The target is the toxin component of a toxin-antitoxin system, a RelE/ParE family protein from *Campylobacter ureolyticus*, and the binder is a nanobody.

Target sequence: MIIYSSRFYKELENITAFILKDSQQRALKFSDELFLKIENIPNHPLAYPEYKDNEFIRKLIYKKYVIPFEILKDDIYILGIFKNNLWSK

Starting nanobody: QVQLQESGGGLVQPGGSLRLSCAASGDISGILIMGWYRQSPGKQRELVATITSSGRTNHVYSVKGRFTISRENAKNAWYLQMNSLKPEDTGVYYCHAWSLFSGESWGQGTQVTVSS

A model of the two together, with the target as the first chain:
């Protein structure tokens, strides 16, 4: 079971809003491909690398974006979506 | 904007069935994922089921085999068929959608009560 967090939806909205400035087709394609990639997680959830050496959190990488997720029993919790290049403060 | 309206809630005996409906209106062309959430008394709102624009469904473990989400594209509606209902299924059921253009939208909720 895939459970999408509100943080994921909010972060995705921000990303797609950025892509929409350039192309509606690209934003649609990005979103469709992303959901397909996420839907594949339950097939082999342990094949995904750990997020920052946390044994409870794994990551899907799609283009430049990182999608952290957690496996609890039979459920996959999608925690968010952000760029792999973390910060500049 | 997307507006969502639930219907089909009510009082039912254990083992009974209900069908919830969610009708979407407004700028619906960007909706890519739809679903149902529920909130039981004293608990946080939880996901029940989702369906994507490609038709792929996703159900939480506690309802798998009993509940079925479906979509009717011609009516811009999705449904939750609830069979073999249990007292623990009691709660307010909310329809939900995520749109490429407007983000998340929620319905106002419909009460489902399973009691003898």

Nothing here was tested in the lab: the structures are computed, and every effect on binding is a model's prediction.

### Design 1: glutamate 104 to isoleucine

The first substitution changed glutamate 104, in the nanobody's third binding loop (CDR3), to isoleucine. The modelled interface deteriorated sharply, so the starting nanobody remained the running best. Glu104 had rested against the target's Tyr9. With isoleucine there, the model no longer settled on a placement it could trust, so no new contact can be read. Losing the negative charge may be part of the reason.

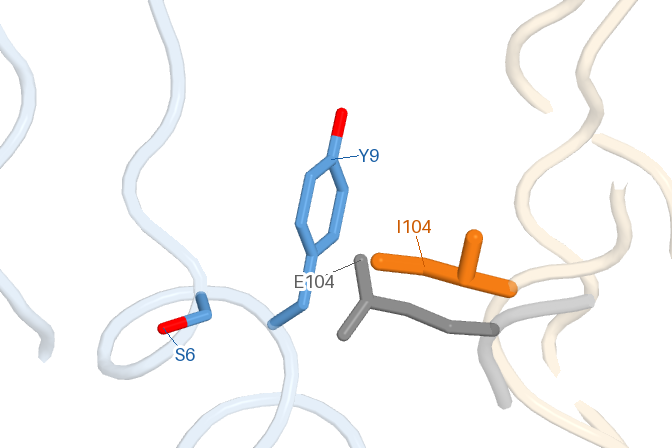
Glutamate 104 to isoleucine, with the old side chain in gray, the new one in orange, and the target's Ser6 and Tyr9 in blue. Dashes in these pictures mark polar contacts in a single prediction; the text goes by what most predictions agree on, which may be fewer bonds.

### Design 2: leucine 100 to arginine

Also in CDR3, leucine 100 became arginine. This design ranked far worse than the running best, which stayed as it was. Leu100 had been surrounded by the target's Thr16, Leu20, Ala27 and Leu28, a mostly nonpolar patch. Arg100 kept only the contact with Leu28, and elsewhere the binder's Asn58 lost its contact with the target's Ile2. A long, charged side chain probably suits such greasy surroundings poorly.

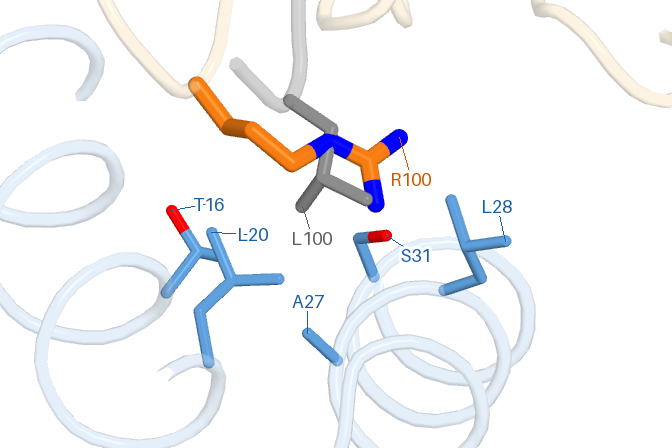
Leucine 100 to arginine, shown with the target's Thr16, Leu20, Ala27, Leu28 and Ser31.

### Design 3: leucine 100 to isoleucine

The same position was then changed from leucine to isoleucine. This design ranked better and became the new running best. Ile100 still touched the target's Thr16, Ala27 and Leu28, though it gave up Leu20, and the binder's Asn58 again lost its contact with Ile2. Isoleucine keeps the nonpolar character of leucine, which fits the patch, but a shorter list of contacts does not explain why it should be the better of the two.

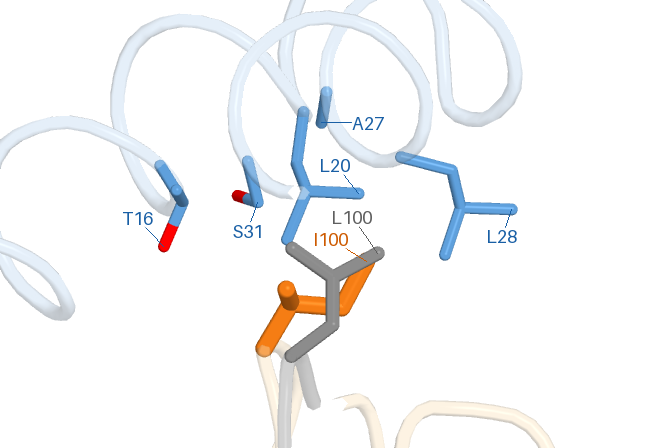
Leucine 100 to isoleucine, shown with the target's Thr16, Leu20, Ala27, Leu28 and Ser31.

### Design 4: leucine 32 to asparagine

Leucine 32, in the first binding loop (CDR1), was replaced by asparagine. The ranking hardly moved, and the running best was kept. Leu32 had lain against the target's Leu28 and Ser31. Asn32 instead formed hydrogen bonds with Ser31 and Asp32 and touched Phe35. The new polar contacts may have roughly paid for the nonpolar contact that was lost.

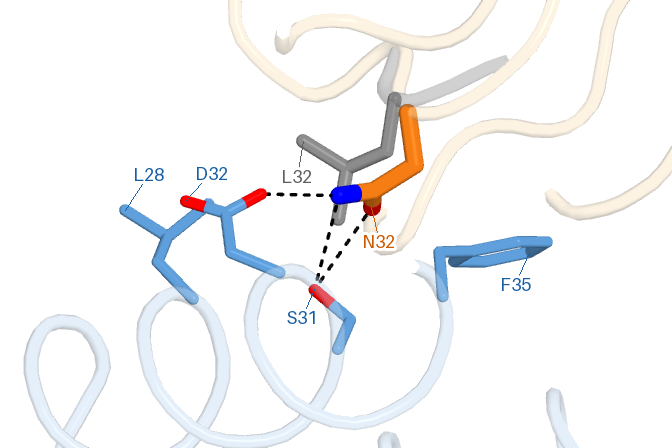
Leucine 32 to asparagine, shown with the target's Leu28, Ser31, Asp32 and Phe35.

### Design 5: histidine 96 to tyrosine

At the start of CDR3, histidine 96 became tyrosine. The substitution is expected to reduce affinity severely, and the running best did not change. His96 had sat against the target's Tyr9; with Tyr96 the model found no placement it could vouch for. Both side chains are aromatic, so the greater size of tyrosine is one possible cause, but there are no reliable new contacts to check that against.

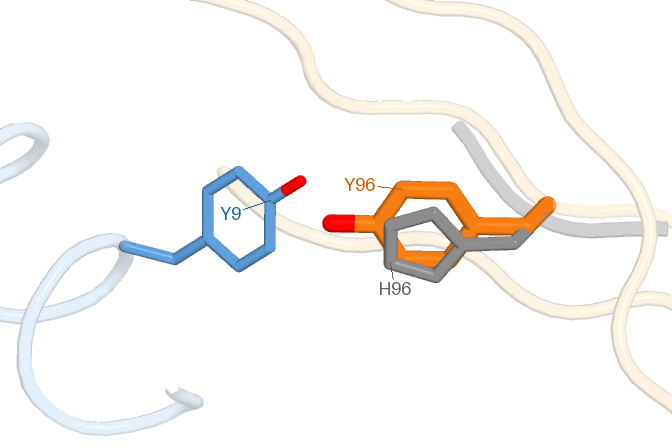
Histidine 96 to tyrosine, shown with the target's Tyr9.

### Design 6: isoleucine 33 to leucine

Isoleucine 33, in CDR1, was exchanged for leucine. The modelled interface deteriorated, though less drastically than in the designs that lost their placement, and the running best stood. Before and after, residue 33 touched the same three target residues: Tyr4, Tyr9 and Phe35. The two side chains are equally nonpolar and differ only in shape, so a slightly poorer fit is possible, but the contacts themselves do not show one.

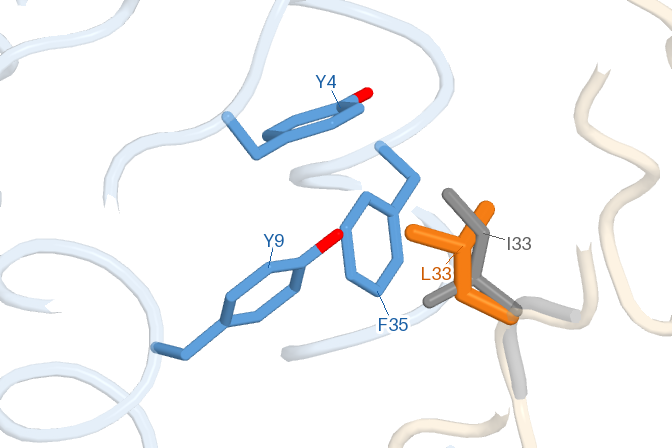
Isoleucine 33 to leucine, shown with the target's Tyr4, Tyr9 and Phe35.

### Design 7: glutamate 104 to asparagine

Position 104 came up again, this time with glutamate changed to asparagine. The design ranked far worse, and the running best was retained. Asn104 still touched the target's Tyr9, as Glu104 had. What disappeared was a neighbour's contribution: the binder's Trp98 lost its hydrogen bond to the backbone of Tyr9. Asparagine is both shorter than glutamate and uncharged, and either difference could matter.

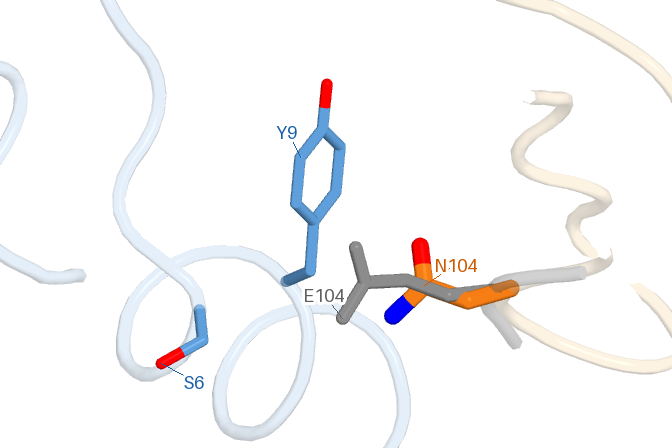
Glutamate 104 to asparagine, shown with the target's Ser6 and Tyr9.

### Design 8: glutamate 104 to aspartate

Next, glutamate 104 became aspartate, which keeps the negative charge on a shorter side chain. The modelled interface again deteriorated sharply, leaving the running best in place. Asp104 held the contact with the target's Tyr9, and the binder's Asn58 even regained its contact with Ile2. The contacts therefore do not account for the drop. Since the charge was preserved, the side chain's length seems to matter as well.

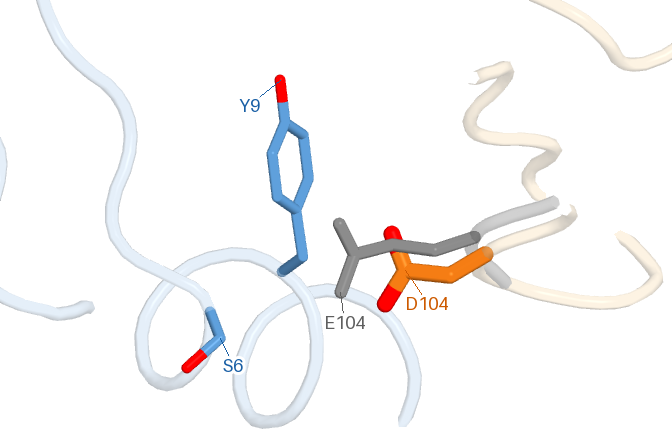
Glutamate 104 to aspartate, shown with the target's Ser6 and Tyr9.

### Design 9: tryptophan 98 to leucine

Tryptophan 98, in CDR3, was cut down to leucine. A severe loss of affinity is predicted, and the running best was unchanged. Trp98 had touched the target's Tyr9, Leu12, Glu13 and Phe35, and its side chain had made a hydrogen bond to the backbone of Tyr9. With Leu98 the model reached no dependable placement. Leucine is smaller and cannot form that hydrogen bond, which probably leaves much of this surface unfilled.

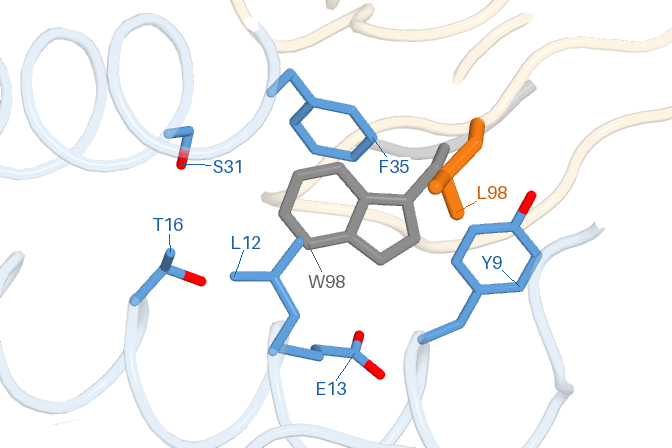
Tryptophan 98 to leucine, shown with the target's Tyr9, Leu12, Glu13, Thr16, Ser31 and Phe35.

### Design 10: serine 102 to aspartate

Serine 102, further along CDR3, became aspartate. The design ranked level with the running best, which was kept. Residue 102 only grazed the target's Glu13 both before and after, while the binder's Ile100 picked up a contact with Leu20. A side chain so marginal to the interface has little to gain or lose, which may be why even an added negative charge near Glu13 made no clear difference.

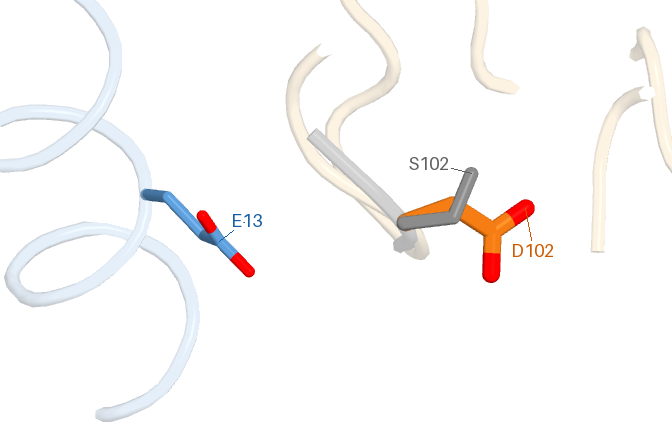
Serine 102 to aspartate, shown with the target's Glu13.

### Design 11: threonine 52 to isoleucine

In the second binding loop (CDR2), threonine 52 was changed to isoleucine. The modelled interface improved, and this design became the running best. Thr52 had made only slight contact with the target's Glu39, whereas Ile52 lay against Phe35, Leu36 and Glu39. Nearby, the binder's Arg56 exchanged its salt bridge with Glu39 for a hydrogen bond to Asn40. The larger nonpolar side chain probably helps by covering Phe35 and Leu36.

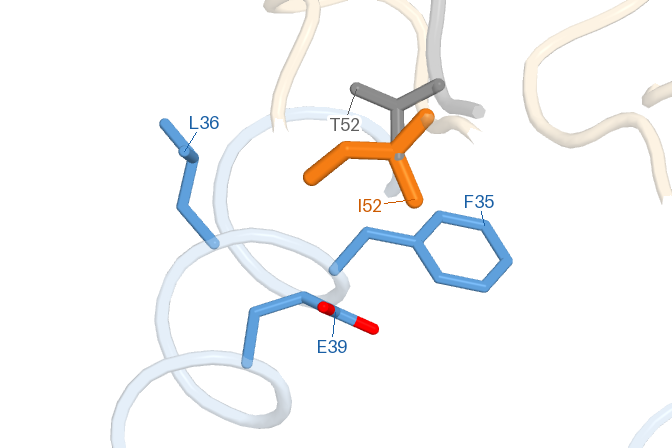
Threonine 52 to isoleucine, shown with the target's Phe35, Leu36 and Glu39.

### Design 12: glutamate 104 to tyrosine

Glutamate 104 was now replaced by tyrosine, a large aromatic residue. This design ranked far worse, and the running best carried on. The contact between Glu104 and the target's Tyr9 could not be compared with a new one, because the model gave no trustworthy placement. Tyrosine is bulkier than glutamate and lacks its charge, so it may simply not suit the space.

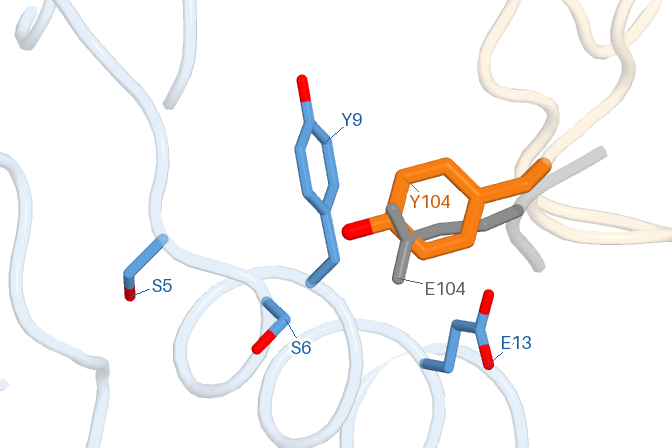
Glutamate 104 to tyrosine, shown with the target's Ser5, Ser6, Tyr9 and Glu13.

### Design 13: isoleucine 33 to leucine, again

The exchange of isoleucine 33 for leucine was repeated, now in a binder carrying Ile52. This time the ranking was about even, and the running best kept its isoleucine. Leu33 held on to the target's Tyr4 and Phe35 but let go of Tyr9, while the binder's Leu32 gained a contact with Asp32. These small shifts may cancel out. The earlier, clearer penalty seems to depend on the rest of the binder.

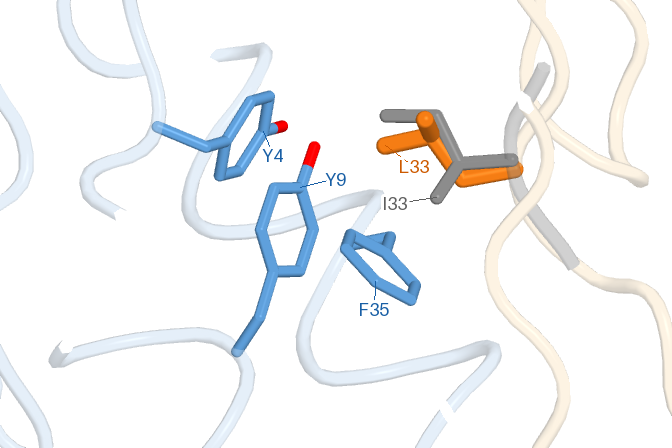
Isoleucine 33 to leucine, shown with the target's Tyr4, Tyr9 and Phe35.

### Design 14: glycine 103 to aspartate

Glycine 103, next to Glu104 in CDR3, became aspartate. The substitution is expected to reduce affinity greatly, and the running best stayed. Gly103 had just brushed the target's Glu13; Asp103 pressed against it more fully. More contact was not an advantage here, probably because both side chains carry negative charge and repel each other.

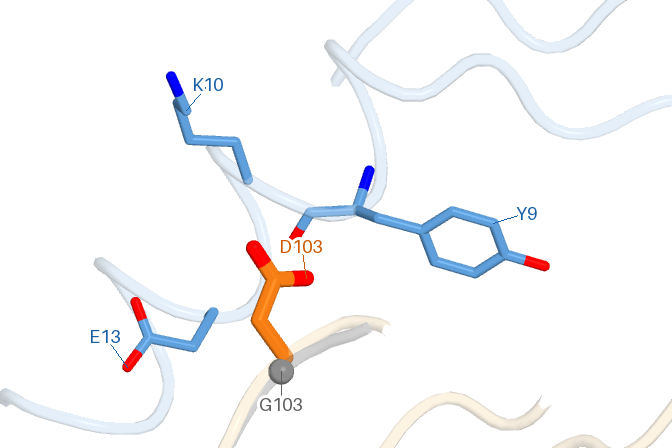
Glycine 103 to aspartate, shown with the target's Tyr9, Lys10 and Glu13.

### Design 15: leucine 32 to alanine

Back in CDR1, leucine 32 was trimmed to alanine. The design ranked better and became the running best. Leu32 had touched the target's Ser31 and Phe35; Ala32 kept only Phe35, while the binder's Trp98 gained a contact with Ser31. The smaller side chain may have made room for the tryptophan.

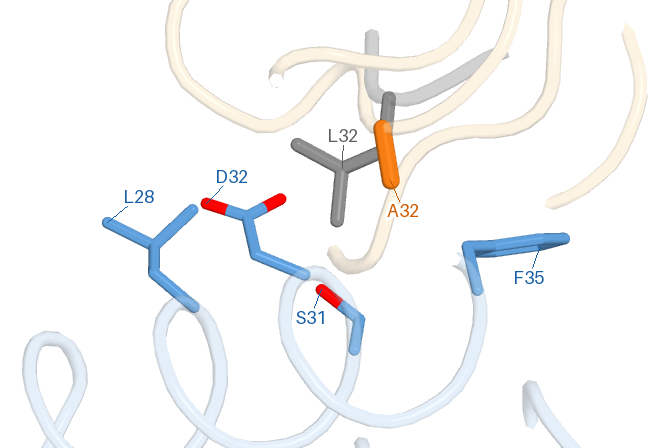
Leucine 32 to alanine, shown with the target's Leu28, Ser31, Asp32 and Phe35.

### Design 16: arginine 56 to leucine

Arginine 56, in CDR2, was changed to leucine. There was no real change in rank, so the running best kept its arginine. The side chain of Arg56 had made hydrogen bonds to Asn40 and to the backbone of Glu39, and had lain against both residues. Leu56 kept only the contact with Glu39. Those polar contacts, at the interface's edge, may be worth little in the model.

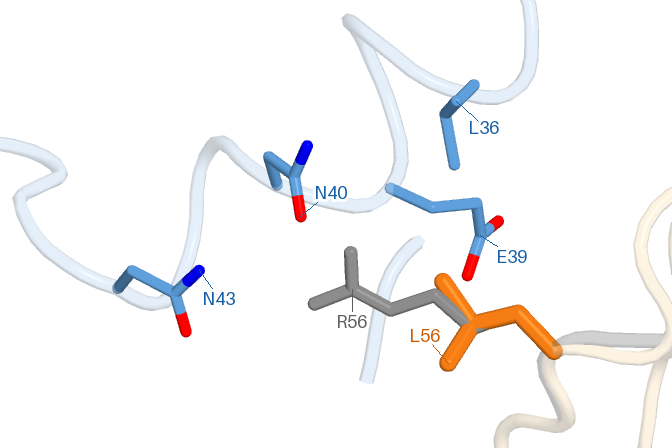
Arginine 56 to leucine, shown with the target's Leu36, Glu39, Asn40 and Asn43.

### The overall best

The design with alanine 32, isoleucine 52 and isoleucine 100 finished on top, ranking far better than the starting nanobody.

Final nanobody: QVQLQESGGGLVQPGGSLRLSCAASGDISGIAIMGWYRQSPGKQRELVATIISSGRTNHVYSVKGRFTISRENAKNAWYLQMNSLKPEDTGVYYCHAWSIFSGESWGQGTQVTVSS

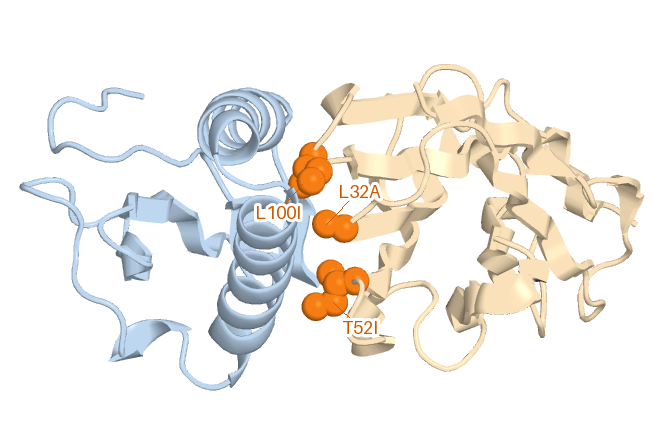
The whole final complex, with the target in pale blue, the binder in pale orange, and the side chains that differ from the start as orange spheres.

### What this target wants from a binder

The predictions favor a nonpolar centre. Position 100 faces Thr16, Leu20, Ala27 and Leu28, and wants a branched nonpolar side chain: isoleucine ranked above leucine, and arginine fared badly. Position 52 does well with isoleucine, which reaches Phe35 and Leu36. Position 33 also suits isoleucine; leucine was worse in one background and about equal in another.

Tryptophan 98 appears central, combining broad contact with a hydrogen bond to the backbone of Tyr9, and leucine could not stand in for it. At position 32, beside it, small alanine is favored, while asparagine only matched leucine.

Around Tyr9, the model is strict. Glutamate 104 outranked isoleucine, asparagine, aspartate and tyrosine by a wide margin, which suggests that both its charge and its length count, although its listed contact does not show why. Histidine 96 is best left alone on the evidence of one failed replacement by tyrosine.

Near Glu13, added negative charge is a risk at position 103 but made little difference at position 102. Position 56 looks tolerant, since arginine and leucine ranked alike.